# Designing a minibinder against a bacterial amidase domain

A site built largely from loops poses a mixed chemical problem: exposed backbone, charged side chains and small hydrophobic patches all need partners within a short distance of one another. The target here was such a site on an N-acetylmuramoyl-L-alanine amidase domain-containing protein from Pseudomonadota. All structures and binding effects were predicted by computation, and none was measured.

Target sequence: MSIPSSWMPNATIARVILHWTAGAHKATDFDRQHYHLLIEDDGKLIRGIPTIDLNSLPRARSGYAAHTLNCNTGSIGVSMCAMAGAIERPFKAGTQPLTKAQWDAASQAVAELCRRYTIPVGPRTVLSHAEVQANLGIQQRGKWDIAKLPFDPAFDTPRECGDRFRAEVIAKLGR

Starting binder sequence: MKNDYKESEYKIILDIDGKKREAKIYDEGFGKTRRLSVYLDYEGYLISSEVKALSSDSKEKVKEKVKKAIEEAVKIIKKE

Here is the predicted structure of the unmutated complex.
Amino acid sequence: MSIPSSWMPNATIARVILHWTAGAHKATDFDRQHYHLLIEDDGKLIRGIPTIDLNSLPRARSGYAAHTLNCNTGSIGVSMCAMAGAIERPFKAGTQPLTKAQWDAASQAVAELCRRYTIPVGPRTVLSHAEVQANLGIQQRGKWDIAKLPFDPAFDTPRECGDRFRAEVIAKLGR
Amino acid sequence: MKNDYKESEYKIILDIDGKKREAKIYDEGFGKTRRLSVYLDYEGYLISSEVKALSSDSKEKVKEKVKKAIEEAVKIIKKE
């Protein structure tokens, strides 16, 4: 297991939400305040400053990771450090593109979280920020992480990227 | 804590490439930090950036941070 057990305290968690930081390939202290787990461009795991239990059901507590508007309670925030300067339409990945190494490390880490917290893998429980409005009915303000995979451009909608991620998490749980 | 954040939306005017251009900002604050979703239409490109700020940042400081992020995106567009 790649996530240290001390990073995964007892908590009641319903979801994992996948993000990108819209920042540099390395985690900053600012980034660490908003997510429970961050993944750098080479796949290295960085502990977020809020602990997962601060986002536990039934109600997030002071100091919780604020990563998804109106969807922080019961949600672990996992963010890939990437996509500074990206252009949404037409798409340009910028100088800090999401890497396959980050994506693969993220699905491995999310598999470990799903195992630890007994989270099923489905579109409402393991999803990207870009999928929250469509899948959960919670209004978001134009968030597009993860609607594109720079390393595999055939995947260019939130649903396609999310389905791929969920399939990869499921494959890693089978190991 | 059903809603433990503050949010607003507003517009700012930036001087980008010698022209005044409008940026739409969704400003989400949680405790000491703010995340700004910044949108600007630059020559047919939709620049959409997340800009990180402090709750204590002045309006002037926010504008500086937003302008810097937009200028970085413009540099990327211009390399094409």

The 80-residue binder initially presented a four-stranded sheet to the target, while its helix rested near target G85, I87 and G94. Each step mutated the best design so far, called the incumbent, and was compared with it.

## Step 1

In the variant with D4->R, R34->F, S37->Q and S48->F, the binder's predicted hold on the target was weaker. Binder S37 had hydrogen-bonded to target K143, and binder S48 to target E88 and W144; the other mutated residues had contributed little contact. Larger side chains may have crowded these polar sites, but the variant could not be placed reliably. The starting design remained the incumbent.

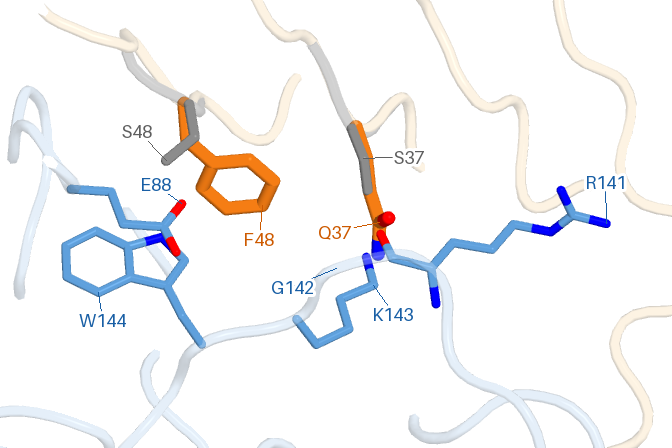
S48->F and S37->Q near target E88, K143 and W144, with the variant laid onto the earlier pose, old side chains gray, new ones orange and target residues blue. The close-ups each come from a single predicted structure, whose polar contacts are dashed; a bond that most other predictions lack is treated as absent in the text.

## Step 2

Bearing E50->K and K52->R, the binder was predicted to bind less strongly. Binder K52 had joined target D31 in a salt bridge, hydrogen-bonded to the T21 backbone and lain against F30. Binder E50 had grazed target K143, so a lysine there may have been repelled. The variant's pose was too uncertain to tell, and both mutations were discarded.

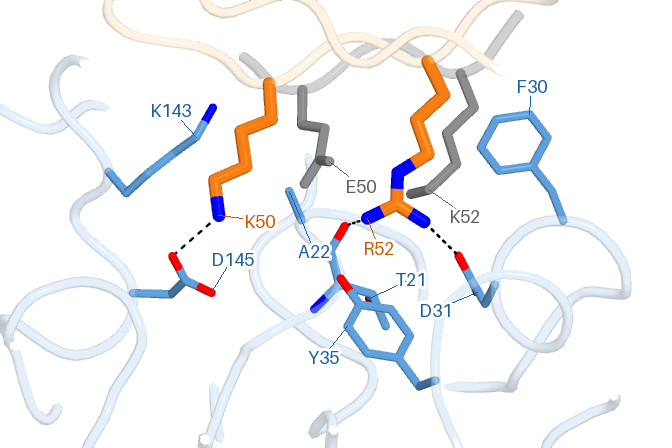
K52->R and E50->K near target T21, F30, D31 and K143.

## Step 3

Together, K2->D and G31->E strongly favored predicted binding. Neither position had made steady contact before. Binder D2 now hydrogen-bonded to target N70 and N72, while binder E31 only brushed target G63. Aspartate accepts hydrogen bonds from amides and may have anchored the binder's N-terminal loop, although the mutations were not tested separately. This variant became the incumbent.

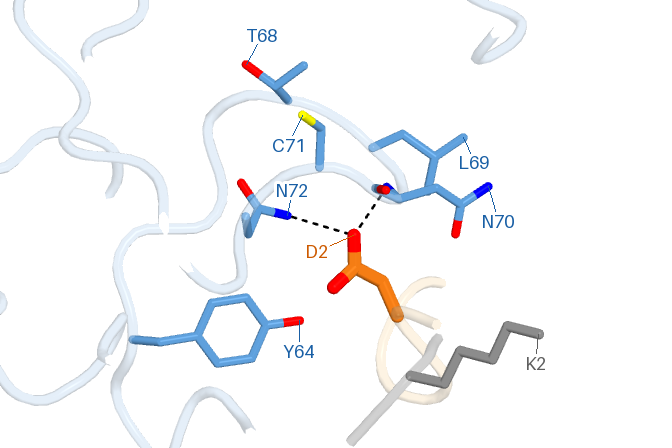
K2->D near target N70 and N72, with the old binder laid onto the variant's pose.

## Step 4

With T33->Y and L46->Y, predicted engagement of the target waned sharply. Binder T33 had touched target F30 and hydrogen-bonded to H34, and binder L46 had paired backbones with target R89. Aromatic rings may have been too bulky for such close approaches, but no trustworthy pose emerged. The incumbent stood.

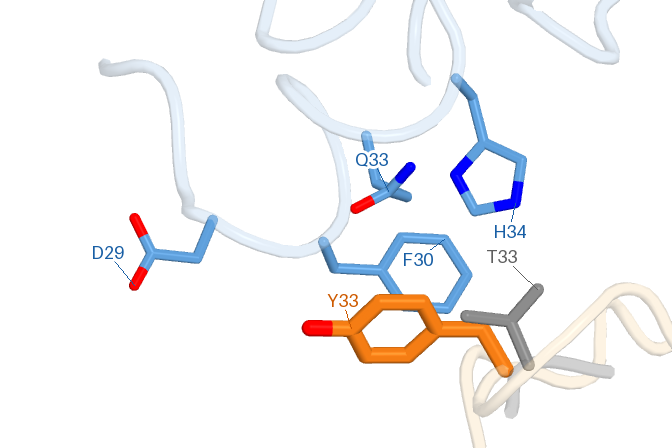
T33->Y near target F30, Q33 and H34.

## Step 5

The binder received D2->T, Y5->W, E50->I and A73->M, and the predicted outcome was a steep decline. Binder T2 lost the hydrogen bonds to target N70 and N72, and binder W5 kept hydrophobic contact but no longer bonded to target N72. Binder I50 gave up a salt bridge that E50 had been making with target K143. Extra packing, including binder M73 against target G85, apparently did not repay these polar losses. The variant was dropped.

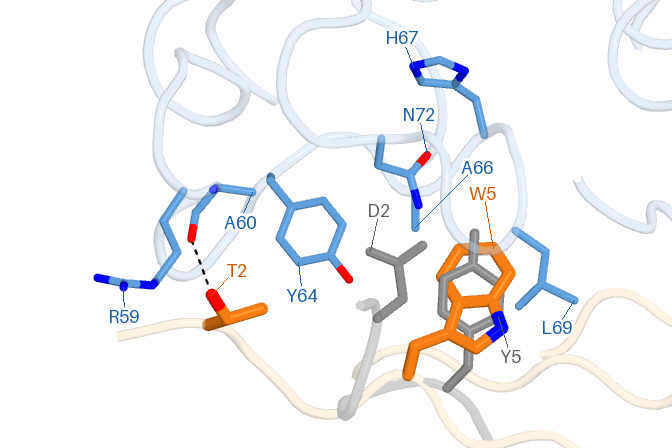
Y5->W and D2->T near target Y64, A66, L69 and N72.

## Step 6

Computed for M1->R, E7->A, E9->F and E28->F was much weaker binding. Binder E9 and E28 had formed salt bridges with target R141 and K143, respectively, and binder E7 had rested on target L69. Removing acids opposite this basic loop was a plausible cause, though the new pose was unreliable. Nothing was carried forward.

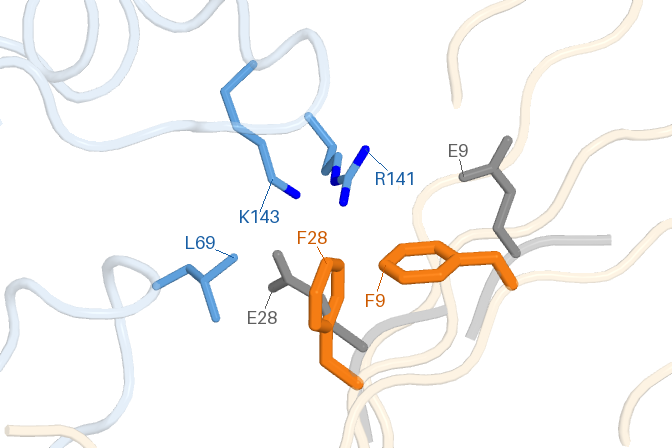
E28->F and E9->F near target L69, R141 and K143.

## Step 7

In the variant with Y5->E, E7->Y, Y39->K and D41->E, the predicted hold was stronger. Binder E5 preserved the tyrosine's contacts with target A66, L69 and N72, while binder Y7 spanned target L69 and R141. Binder K39 kept a hydrogen bond to the target G142 backbone and added a salt bridge with E88. Binder E41, longer than the aspartate it replaced, reached target R89 to form another. Pairing these neighboring opposite charges probably helped, and all four mutations entered the incumbent.

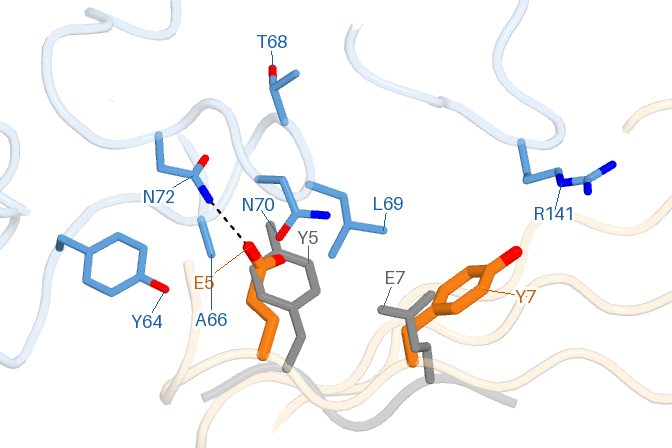
Y5->E and E7->Y near target A66, L69, N72 and R141.

## Step 8

Bearing E5->I and R35->E, the binder was expected to bind far less strongly. Binder R35 had hydrogen-bonded to target Y35 and the backbone of A66 and H67. Glutamate cannot donate such bonds, and they vanished, as did the salt bridge between binder E28 and target K143. Binder I5 retained only target L69. These losses seemingly outweighed any relief from removing a positive charge near target K143. The incumbent was kept.

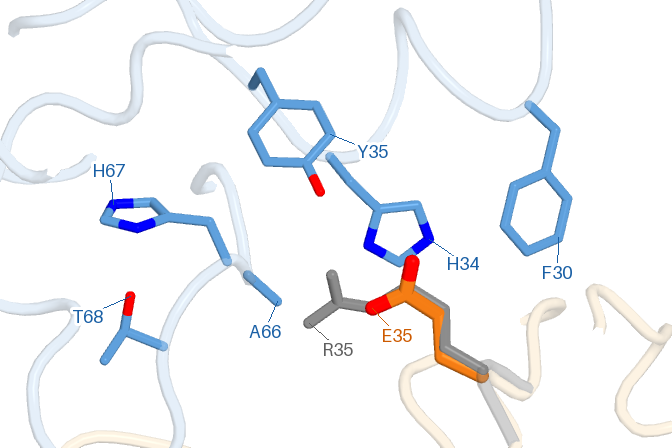
R35->E near target F30, H34, Y35, A66 and H67.

## Step 9

The pair Y7->M and A73->K strongly disfavored predicted binding. Binder M7 still touched target L69 and R141. Binder K73, replacing an alanine that scarcely met the target, lay along G85 to I87 and hydrogen-bonded to the A86 backbone. Binder K39 lost its bond to target G142, but the contacts did not explain so large a decline. Neither mutation was retained.

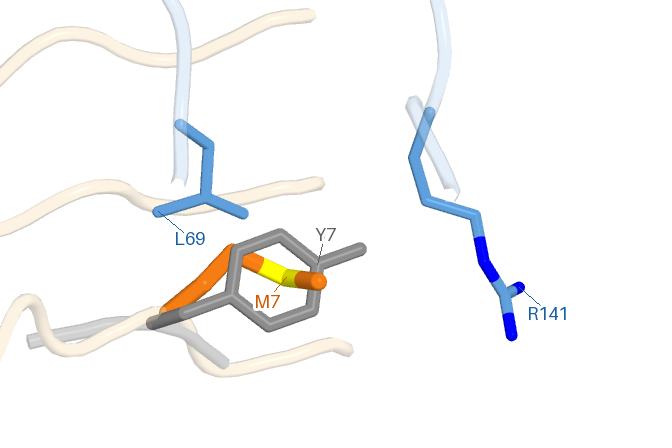
Y7->M near target L69 and R141.

## Step 10

With F30->P and A73->S, modelled engagement waned. Binder F30 had covered target Y64 and A66, whereas proline reached only A66 and may also have strained the strand. Binder S73 gained a hydrogen bond to the target G85 backbone, but the incumbent stayed ahead.

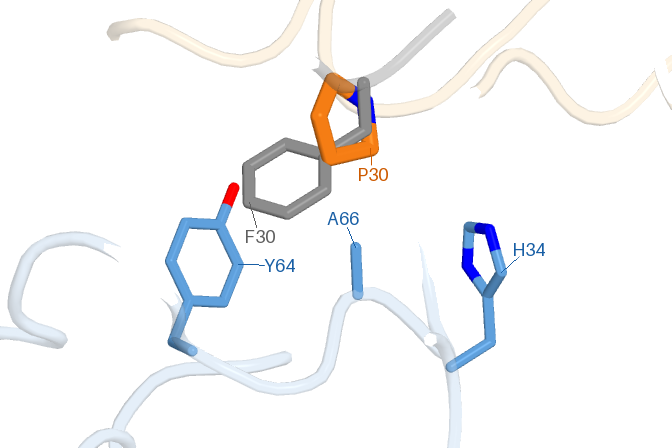
Binder F30->P near target H34, Y64 and A66.

## Step 11

The mutations were D4->I and Y7->Q, and the predicted result was a decline. Binder I4 lost the aspartate's contact with target Y64. Binder Q7 only skimmed target L69 and left R141, suggesting that the broad tyrosine ring suited this gap better. The variant was set aside.

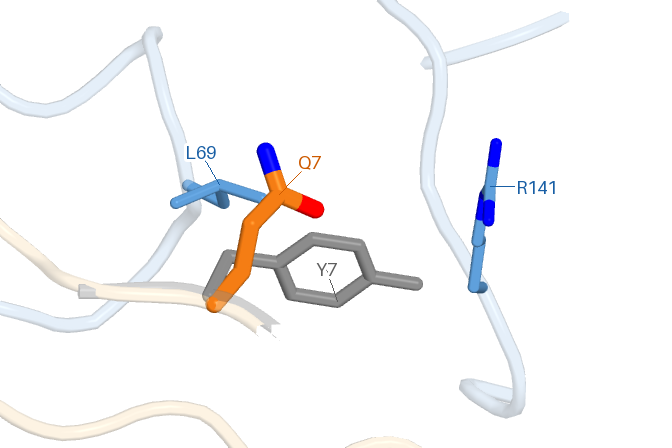
Y7->Q near target L69 and R141.

## Step 12

Computed for E5->D, Y7->A, E50->Y and I76->E was much weaker binding. Binder D5 remained well hydrogen-bonded but left target A66, and binder A7 could not reach target R141. Binder Y50 exchanged its salt bridge with target K143 for packing and hydrogen bonds around W144 and D145. Binder E76 largely abandoned the isoleucine's seat on target G85, K92 and G94. The new contacts apparently did not offset those lost, and the incumbent stood.

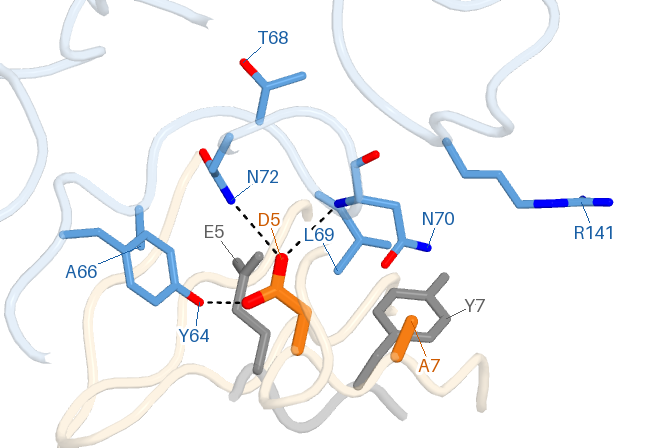
E5->D and Y7->A near target A66, L69, N72 and R141.

## Step 13

In the variant with K39->V and E41->Q, the predicted hold was weaker. Neither binder position kept steady contact: the salt bridges to target E88 and R89 disappeared, along with the bond to the G142 backbone. This supported the value of the charged pair without separating its members, and both were kept in the incumbent.

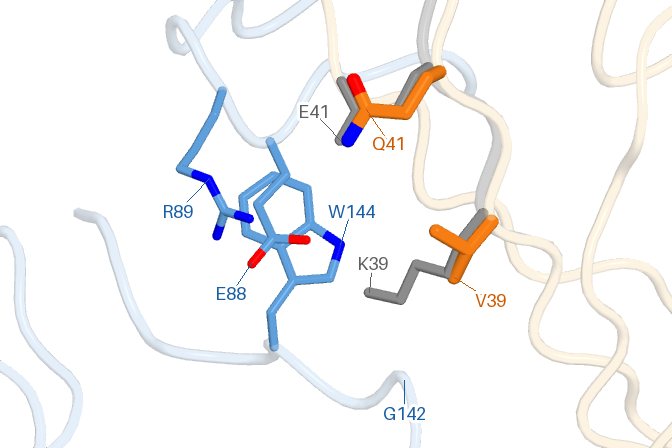
K39->V and E41->Q near target E88, R89 and G142.

## Step 14

Bearing E9->K and K52->R, the binder was predicted to bind far less strongly. Binder K9 lost the salt bridge to target R141. Binder R52 gained contact with target H34 and Y35 but lost the salt bridge to D31. As in step 2, this arginine came with a charge reversal, so its own effect stayed unresolved. The variant was discarded.

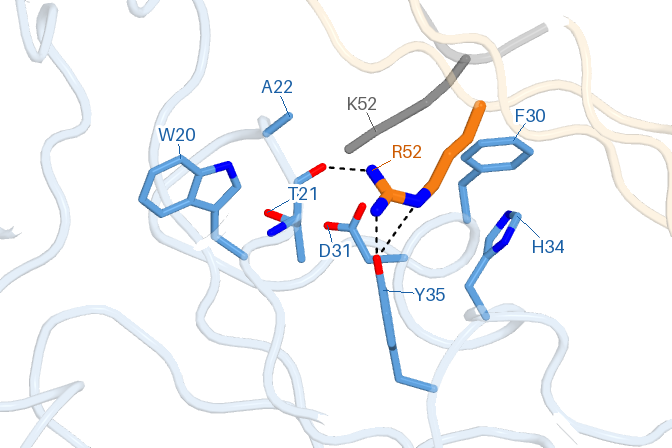
K52->R near target T21, F30, D31, H34 and Y35.

## Step 15

The combination of E5->Y, I12->M, E31->G and A73->S disfavored predicted binding. Binder Y5 kept target A66 and L69 but lacked the hydrogen bond to N72. Binder G31 lost a marginal contact with target G63, while M12 and S73 offered little or none. Tyrosine at position 5 had bonded to target N72 in step 3, so the loss may have depended on its neighbors. The incumbent was unchanged.

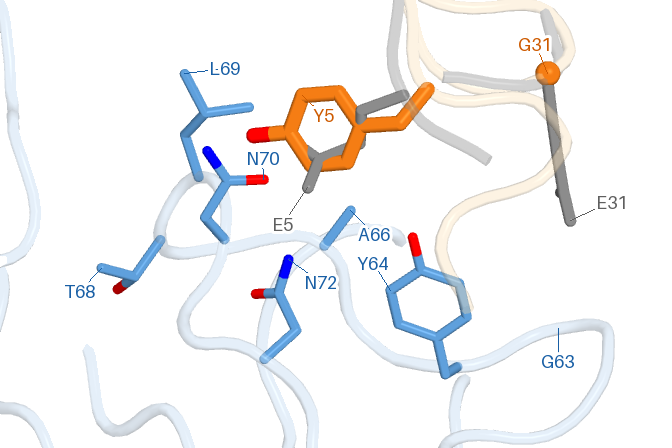
E5->Y and E31->G near target G63, A66, L69 and N72.

## What the predictions favor at this site

The best design came from step 7 and carried K2->D, Y5->E, E7->Y, G31->E, Y39->K and D41->E. Its predicted binding was far better than that of the starting design, and its interface was modelled with confidence, although binder D2 no longer made steady contact.

Final binder sequence: MDNDEKYSEYKIILDIDGKKREAKIYDEGFEKTRRLSVKLEYEGYLISSEVKALSSDSKEKVKEKVKKAIEEAVKIIKKE

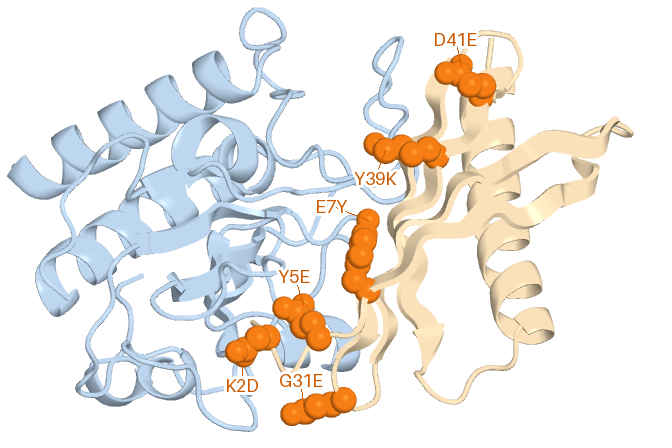
The final complex, with the target pale blue, the binder pale orange and side chains that differ from the start as orange spheres.

Because mutations came in groups, the preferences at individual positions are inferences. The predictions favored matched charges: binder E9 opposite target R141, E28 and E50 opposite K143, K39 opposite E88, E41 opposite R89, and K52 opposite D31. They also favored hydrogen-bonding side chains, with binder R35 against the target backbone at A66 and H67, binder E5 against target N72, and small hydroxyl-bearing residues at binder positions 33, 37 and 48.

The preferred packing came from binder Y7 across target L69 and R141, binder F30 over target Y64 and A66, and binder I76 near target G85 and G94, with binder L46 pairing backbones with target E88 and R89. The predictions argued against reversing or removing paired charges, putting bulky groups at the small polar positions, and trading salt bridges for additional surface contact.